# Substitutions in a nanobody designed against RuvC

The target was the bacterial crossover junction endodeoxyribonuclease RuvC.

Target sequence: MRILGIDPGYAIVGFGALDYTRNTFTTLQYGAITTKAHTTFEDRLSEIYDDMTQLLAAVKPDAMAIETLFYTTNQKTVIAVAEARGVLLLCARQAGVPVFEYTPLQVKQSVSGYGKATKKQVQEMTRTLLKLPAVPKPDDTADALAMAICHAYSYRSKQYGVALTKRQQMGYF

Starting nanobody, numbered sequentially: QVQLVESGGGLVQAGGSLRLSCAASGSISDFLAHGWYRQAPGKQRELVAAIASDGDIKYADSVKGRFTLSRDNAKNTVYLQMNSLKPEDTAVYYCNVLEGQFYWGQGTQVTVSS

Modelled complex:
Amino acid sequence: MRILGIDPGYAIVGFGALDYTRNTFTTLQYGAITTKAHTTFEDRLSEIYDDMTQLLAAVKPDAMAIETLFYTTNQKTVIAVAEARGVLLLCARQAGVPVFEYTPLQVKQSVSGYGKATKKQVQEMTRTLLKLPAVPKPDDTADALAMAICHAYSYRSKQYGVALTKRQQMGYF
Amino acid sequence: QVQLVESGGGLVQAGGSLRLSCAASGSISDFLAHGWYRQAPGKQRELVAAIASDGDIKYADSVKGRFTLSRDNAKNTVYLQMNSLKPEDTAVYYCNVLEGQFYWGQGTQVTVSS
């Protein structure tokens, strides 16, 4: 199963592409989409659209995992990220790639087994699980890889949960 | 680090042909995509054609059947053969490599006169 993890933003969009088969991760590639400073916000969204469209075409993921957007105290930044995130979702829809959302708590618990883990602890566990020589930079890239790991583990758990529900419906116990 | 060297742009009459080339230096065994974008005056940059690391090629609908992308793996070079050129193909053509980030060439001008 090929998974594309996305850490949304308008200046930097982190991405990480993984294959997950037989309980083993293979890192395909990771990096970031960056937009030009001192251009209009609409120009930045256009850059994100173009780059994300190319990224999806090159990776051909079976699933895209993206962080759930939470309301914060910086209302202006949250609105800008939400608008950029909307473009990323549109690209995935147009490419026929199913999207799965995860909270920071879900990522922390899934990757590190510890819901109170710091971002740095999650980034280090991501490095360890993927057998990388260093924590990827920028931080958005490492966060995107962590998102993909979270989906790999959650999809497997969700698949077993669905199967159990079918057995309950058919009267297996 | 990836460096890109572009060539092959110029002026051509409608119905003519051009061949663009882009050589990439550095480690390209890890690239995700290598190809061409274009930007006409007053328009947004658009994908023209790109080859993925698995050999799959995507074309913009506007160029399908007229443009052919090929890659020489030994030279780390992509070629864009542009046939049946139209005035609307007039643009700056940019070579692009996706390897951890998006690398862009300086661009080469293609002008198609009517």

All structures and binding effects here are model predictions, and experiments might show otherwise.

## D30N + E99T + G100L

Binder D30 and G100 hydrogen-bonded to target Q29 through backbone, E99 grazed it, and G100 also paired backbones with target A32. The model predicted impaired binding, with no reliable pose. Leucine may have crowded the close backbone approach that glycine allowed.

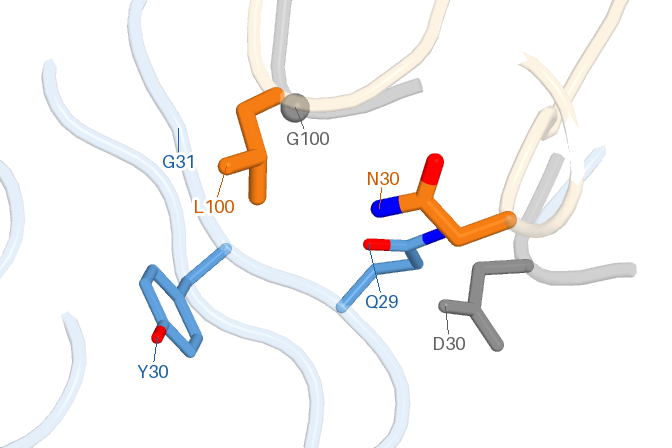
G100L and D30N near target Q29, Y30 and G31, with old side chains gray, new ones orange and target residues blue. Throughout, dashed lines are the polar contacts of just the one model drawn; some don't hold up in repeat predictions, and the text doesn't count them.

## L98E + E99I + F102K

Binder L98 packed against target L55, E99 brushed Q29, and F102 lay against I33, D51 and Q54. Predicted engagement faded, and the pose became uncertain. A charge beside the nonpolar target L55 was one plausible cost.

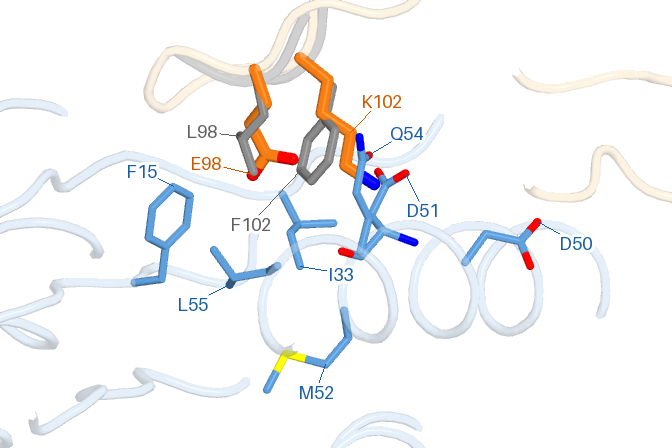
F102K and L98E, overlaid on the parent pose, near target I33, D51, Q54 and L55.

## A52V + D54S

Binder A52 lightly touched target A58 and K60, while D54 formed a salt bridge with K60. Computed affinity moved downward, with no dependable placement. Serine could not supply the charge pairing, which may have contributed.

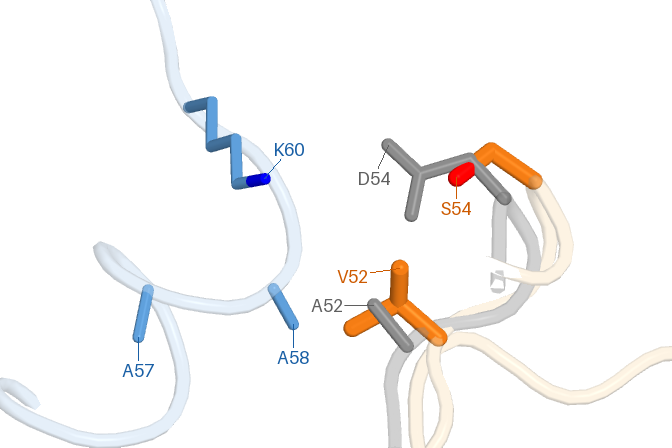
A52V and D54S near target A57, A58 and K60.

## L98T + F102L

Binder L98 and F102 covered target L55, I33, D51 and Q54. This candidate was expected to fall short of the parent sequence, and its pose was unresolved. The smaller side chains probably covered less of the helix.

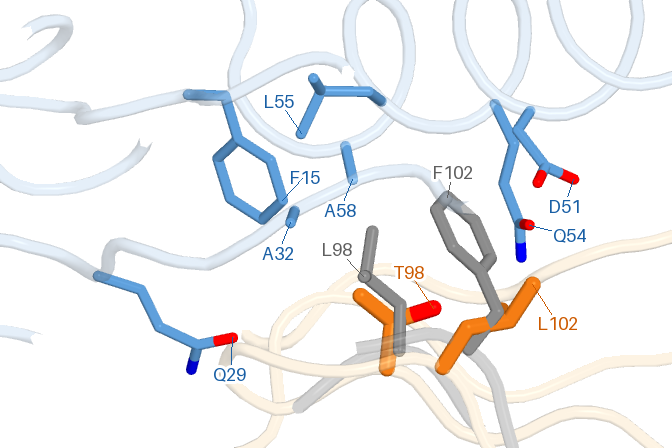
F102L and L98T, overlaid on the parent pose, near target D51, Q54 and L55.

## L98N + G100T

Binder L98 rested on target L55, and G100 made backbone bonds to Q29 and A32. Modelled binding was impaired, without a trustworthy pose. Either a polar group at 98 or branching at 100 could have been responsible.

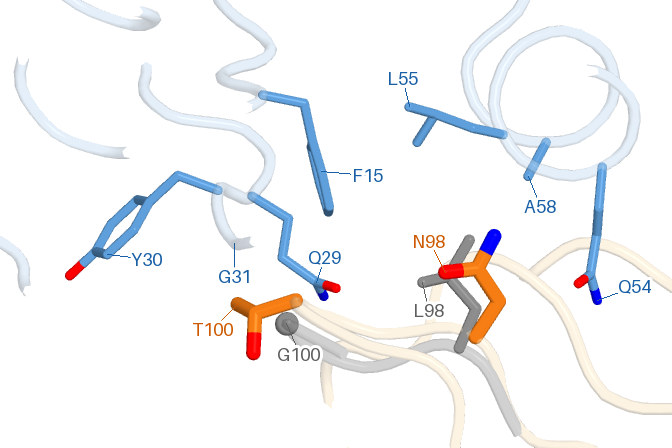
G100T and L98N, overlaid on the parent pose, near target Q29, G31 and L55.

## D30L + D56Q + L98S

Binder D30 bonded to target Q29, D56 packed and paired charges with K60, and L98 contacted L55. Predicted engagement weakened, and no clear pose emerged. Removing both a charge partner and a hydrophobic contact was the likely cause.

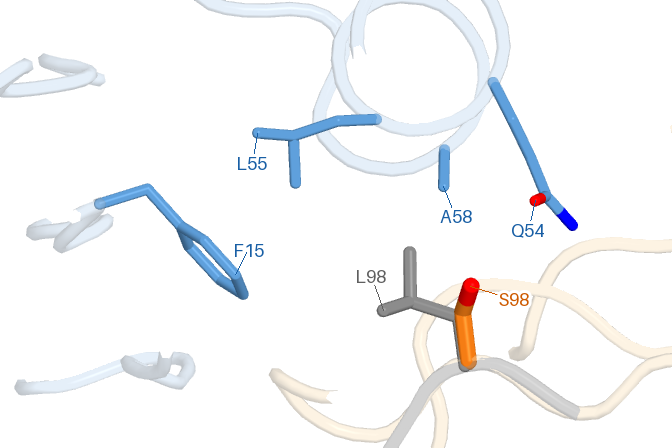
L98S, overlaid on the parent pose, near target F15, Q54, L55 and A58.

## D30S + E99Y + F102K

Binder D30 bonded to target Q29, which E99 only skimmed, and F102 packed against I33, D51 and Q54. Predicted affinity moved upward, and this candidate became the parent sequence.

S30 kept the backbone hydrogen bond, Y99 packed against target Q29, and K102 lay against target D51 and formed a salt bridge with it. Binder L98 replaced Y37 in packing against target Q54. The charge pair and the broad tyrosine ring plausibly helped, although neither was isolated. F102K had also appeared in a weaker candidate, so its companions evidently mattered.

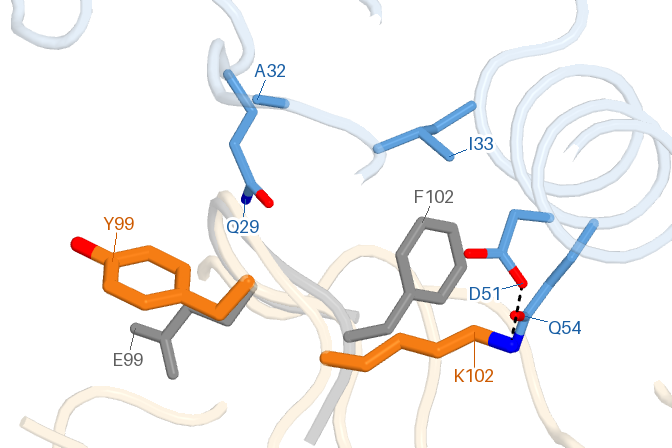
F102K and E99Y near target Q29, I33, D51 and Q54.

## F31H + Y99N + K102R

Binder F31 had no stable target contact, Y99 leaned on target Q29, and K102 paired with D51. The candidate was expected to fall far short of the parent sequence and could not be placed reliably. Arginine preserved the charge, so its different shape or the loss of either aromatic residue may have mattered.

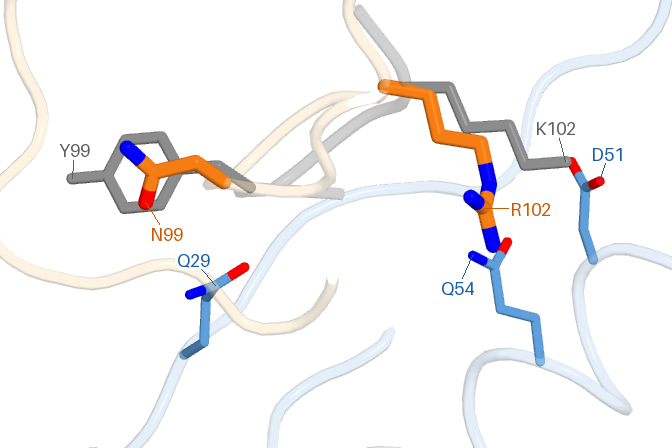
K102R and Y99N, overlaid on the parent pose, near target Q29, D51 and Q54.

## I57T + K102F

Binder I57 made no lasting contact, while K102 held the salt bridge to target D51. The model indicated impaired binding.

F102 regained its original packing, but the pose shifted, and binder S30, L32 and L98 lost contacts with target Q29, V59 and Q54, respectively. Since T57 also made no stable contact, the result suggested a preference for lysine at 102, though an indirect effect of I57T remained possible.

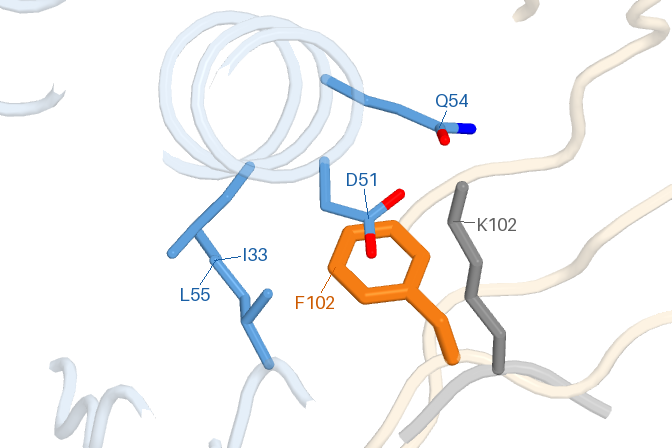
K102F near target I33, D51, Q54 and L55.

## A52P + D56E

Binder A52 grazed target A58 and K60, and D56 formed a salt bridge with K60. Predicted engagement faded sharply, leaving no credible pose. Proline may have distorted CDR2, or the longer glutamate may have misplaced the charge.

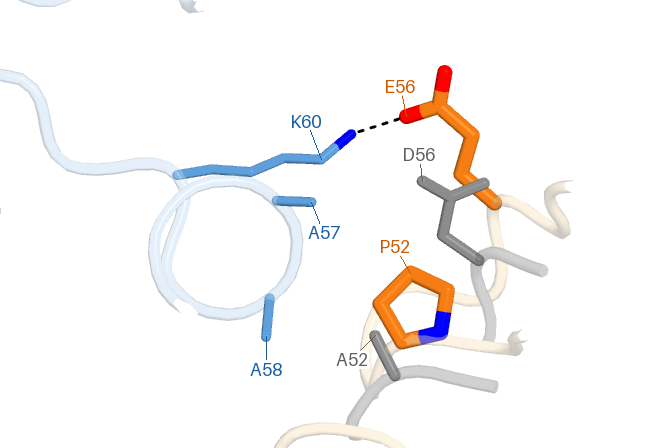
A52P and D56E near target A57, A58 and K60.

## F31A + D54W

Binder F31 lacked a persistent contact, whereas D54 paired with target K60. Computed affinity dropped steeply, and the pose was undetermined. Tryptophan removed the charge, and alanine may have deprived CDR1 of internal support.

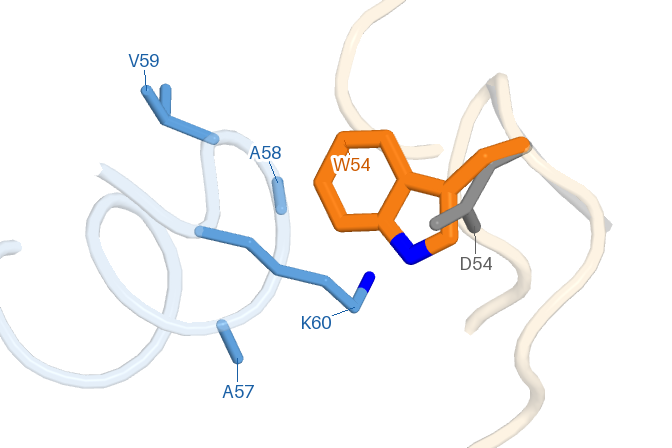
D54W, overlaid on the parent pose, near target A58, V59 and K60.

## A33T + K58E + L98F

Binder A33 and K58 lightly touched target Q54 and T53, respectively, and L98 packed against Q54 and L55. The candidate was expected to roughly equal the parent sequence, which was retained.

T33 packed and hydrogen-bonded with target Q54, F98 additionally reached target F15, and E58 made no stable contact. Binder L32 traded target V59 for F15 and A58, binder D56 lost its packing against target K60, and binder R45 approached the like-charged target K36. Gains and losses apparently cancelled.

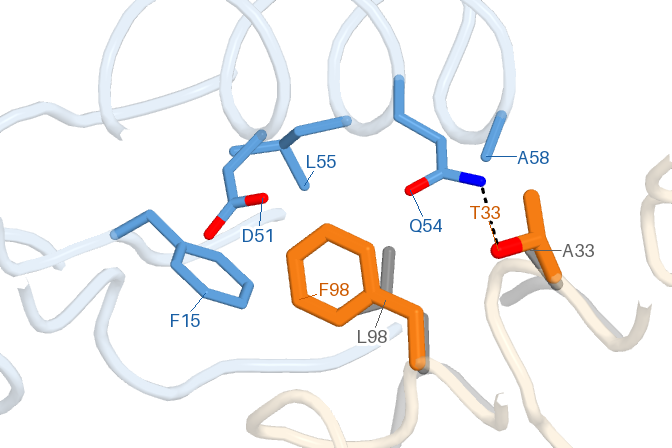
L98F and A33T near target F15, Q54 and L55.

## S30D + G100P

Binder S30 and G100 made backbone bonds to target Q29, and G100 also to A32. Modelled binding was severely impaired, with no reliable pose. Aspartate had supported the bond in the starting design, making proline, which is rigid and lacks an amide hydrogen, the likelier cause.

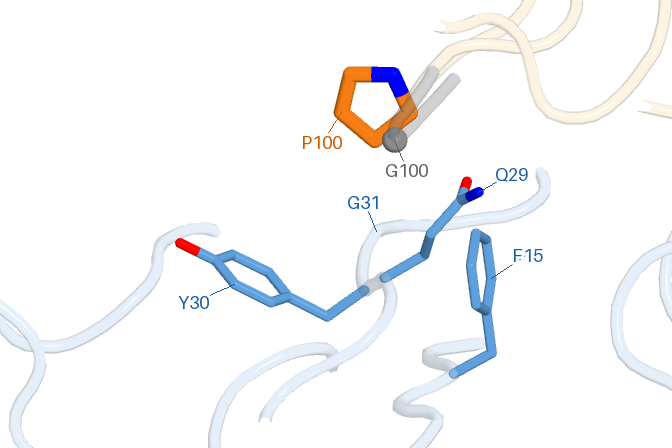
G100P near target F15, Q29, Y30 and G31.

## F31L + L32A

Binder F31 had no stable contact, while L32 packed against target Q29 and V59. Predicted engagement declined.

The alanine at binder position 32 made no lasting contact, and S30 lost its bond to target Q29. New packing by binder L31 against target L28, A33 and A52 against target A58, and D54 against target K60 apparently could not make up for these losses.

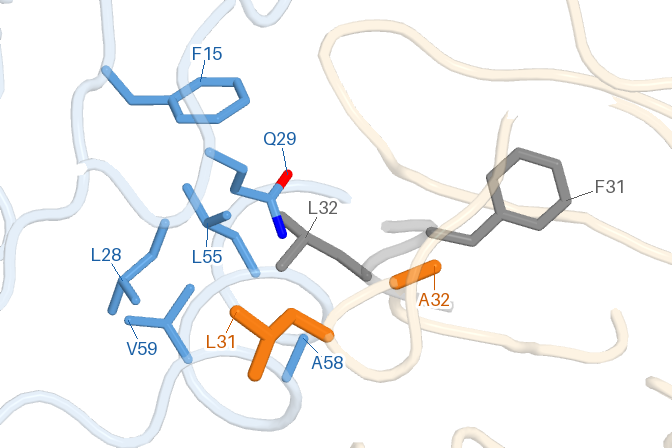
L32A and F31L near target L28, Q29 and V59.

## L32W + D54Y

Binder L32 contacted target Q29 and V59, and D54 paired with K60. Computed affinity fell steeply, without a dependable pose. Tryptophan may have been too bulky, and tyrosine, like the earlier replacements at 54, lacked the negative charge.

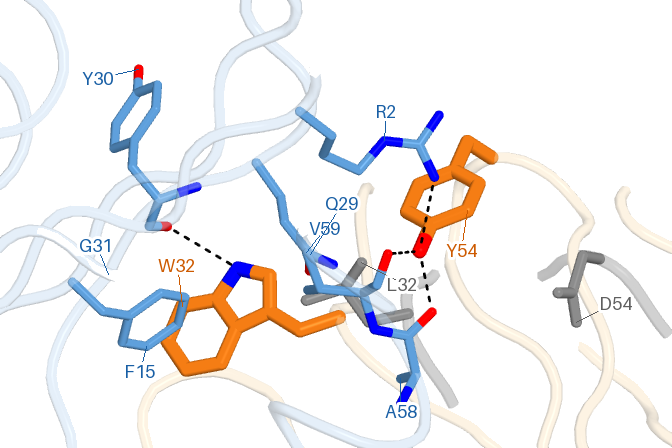
L32W and D54Y near target Q29, A58 and V59.

## A33L + A52Y

Binder A33 only brushed target Q54, and A52 did likewise with A58 and K60. The candidate was expected to far surpass the parent sequence and replaced it.

L33 packed against target Q54, while Y52 hydrogen-bonded to Q54 and lay against A57 and A58. Binder Y37 lost its hydrogen bond to target Q54, L98 its packing there, and D56 its packing against target K60, though that salt bridge survived. The larger side chains probably filled vacant space along the helix, with tyrosine offering reach and a hydroxyl that valine and proline lacked. Their separate contributions were unresolved.

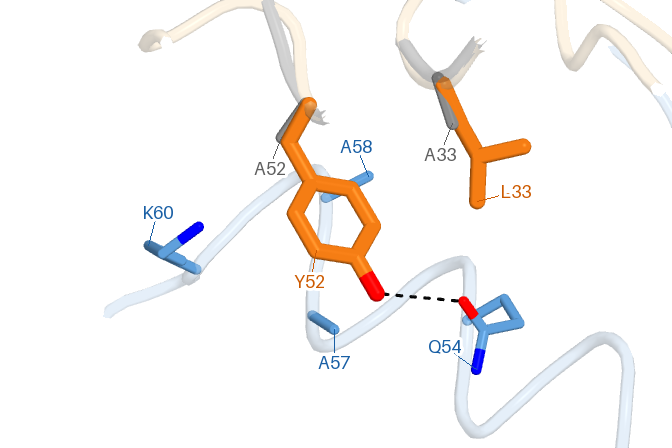
A52Y and A33L near target Q54, A57, A58 and K60.

## Resulting design and target preferences

The best design carried D30S + A33L + A52Y + E99Y + F102K. It was predicted to bind far better than the starting nanobody, with a confidently modelled interface.

Final sequence: QVQLVESGGGLVQAGGSLRLSCAASGSISSFLLHGWYRQAPGKQRELVAAIYSDGDIKYADSVKGRFTLSRDNAKNTVYLQMNSLKPEDTAVYYCNVLYGQKYWGQGTQVTVSS

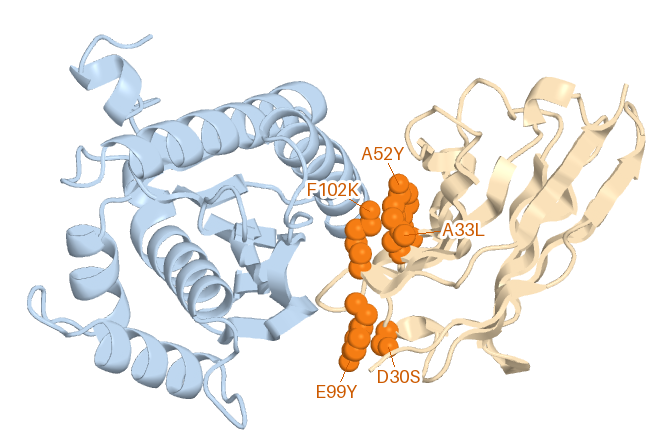
The final complex, with the target pale blue, the binder pale orange and substituted side chains as orange spheres.

Along the target helix, the predictions favored binder L33 and Y52 together around Q54, A57 and A58, a sizeable hydrophobic residue at 98 against L55, and lysine at 102 opposite D51. Aspartates at binder positions 54 and 56 suited target K60. At the target strand, they favored G100 for backbone bonds to Q29 and A32, L32 between Q29 and V59, and S30 and Y99 at Q29.

Candidates were predicted to bind less well when they replaced G100, either aspartate or F31, put a polar residue at 98, or made position 32 much smaller or larger. Because every candidate combined substitutions, these preferences remained inferences.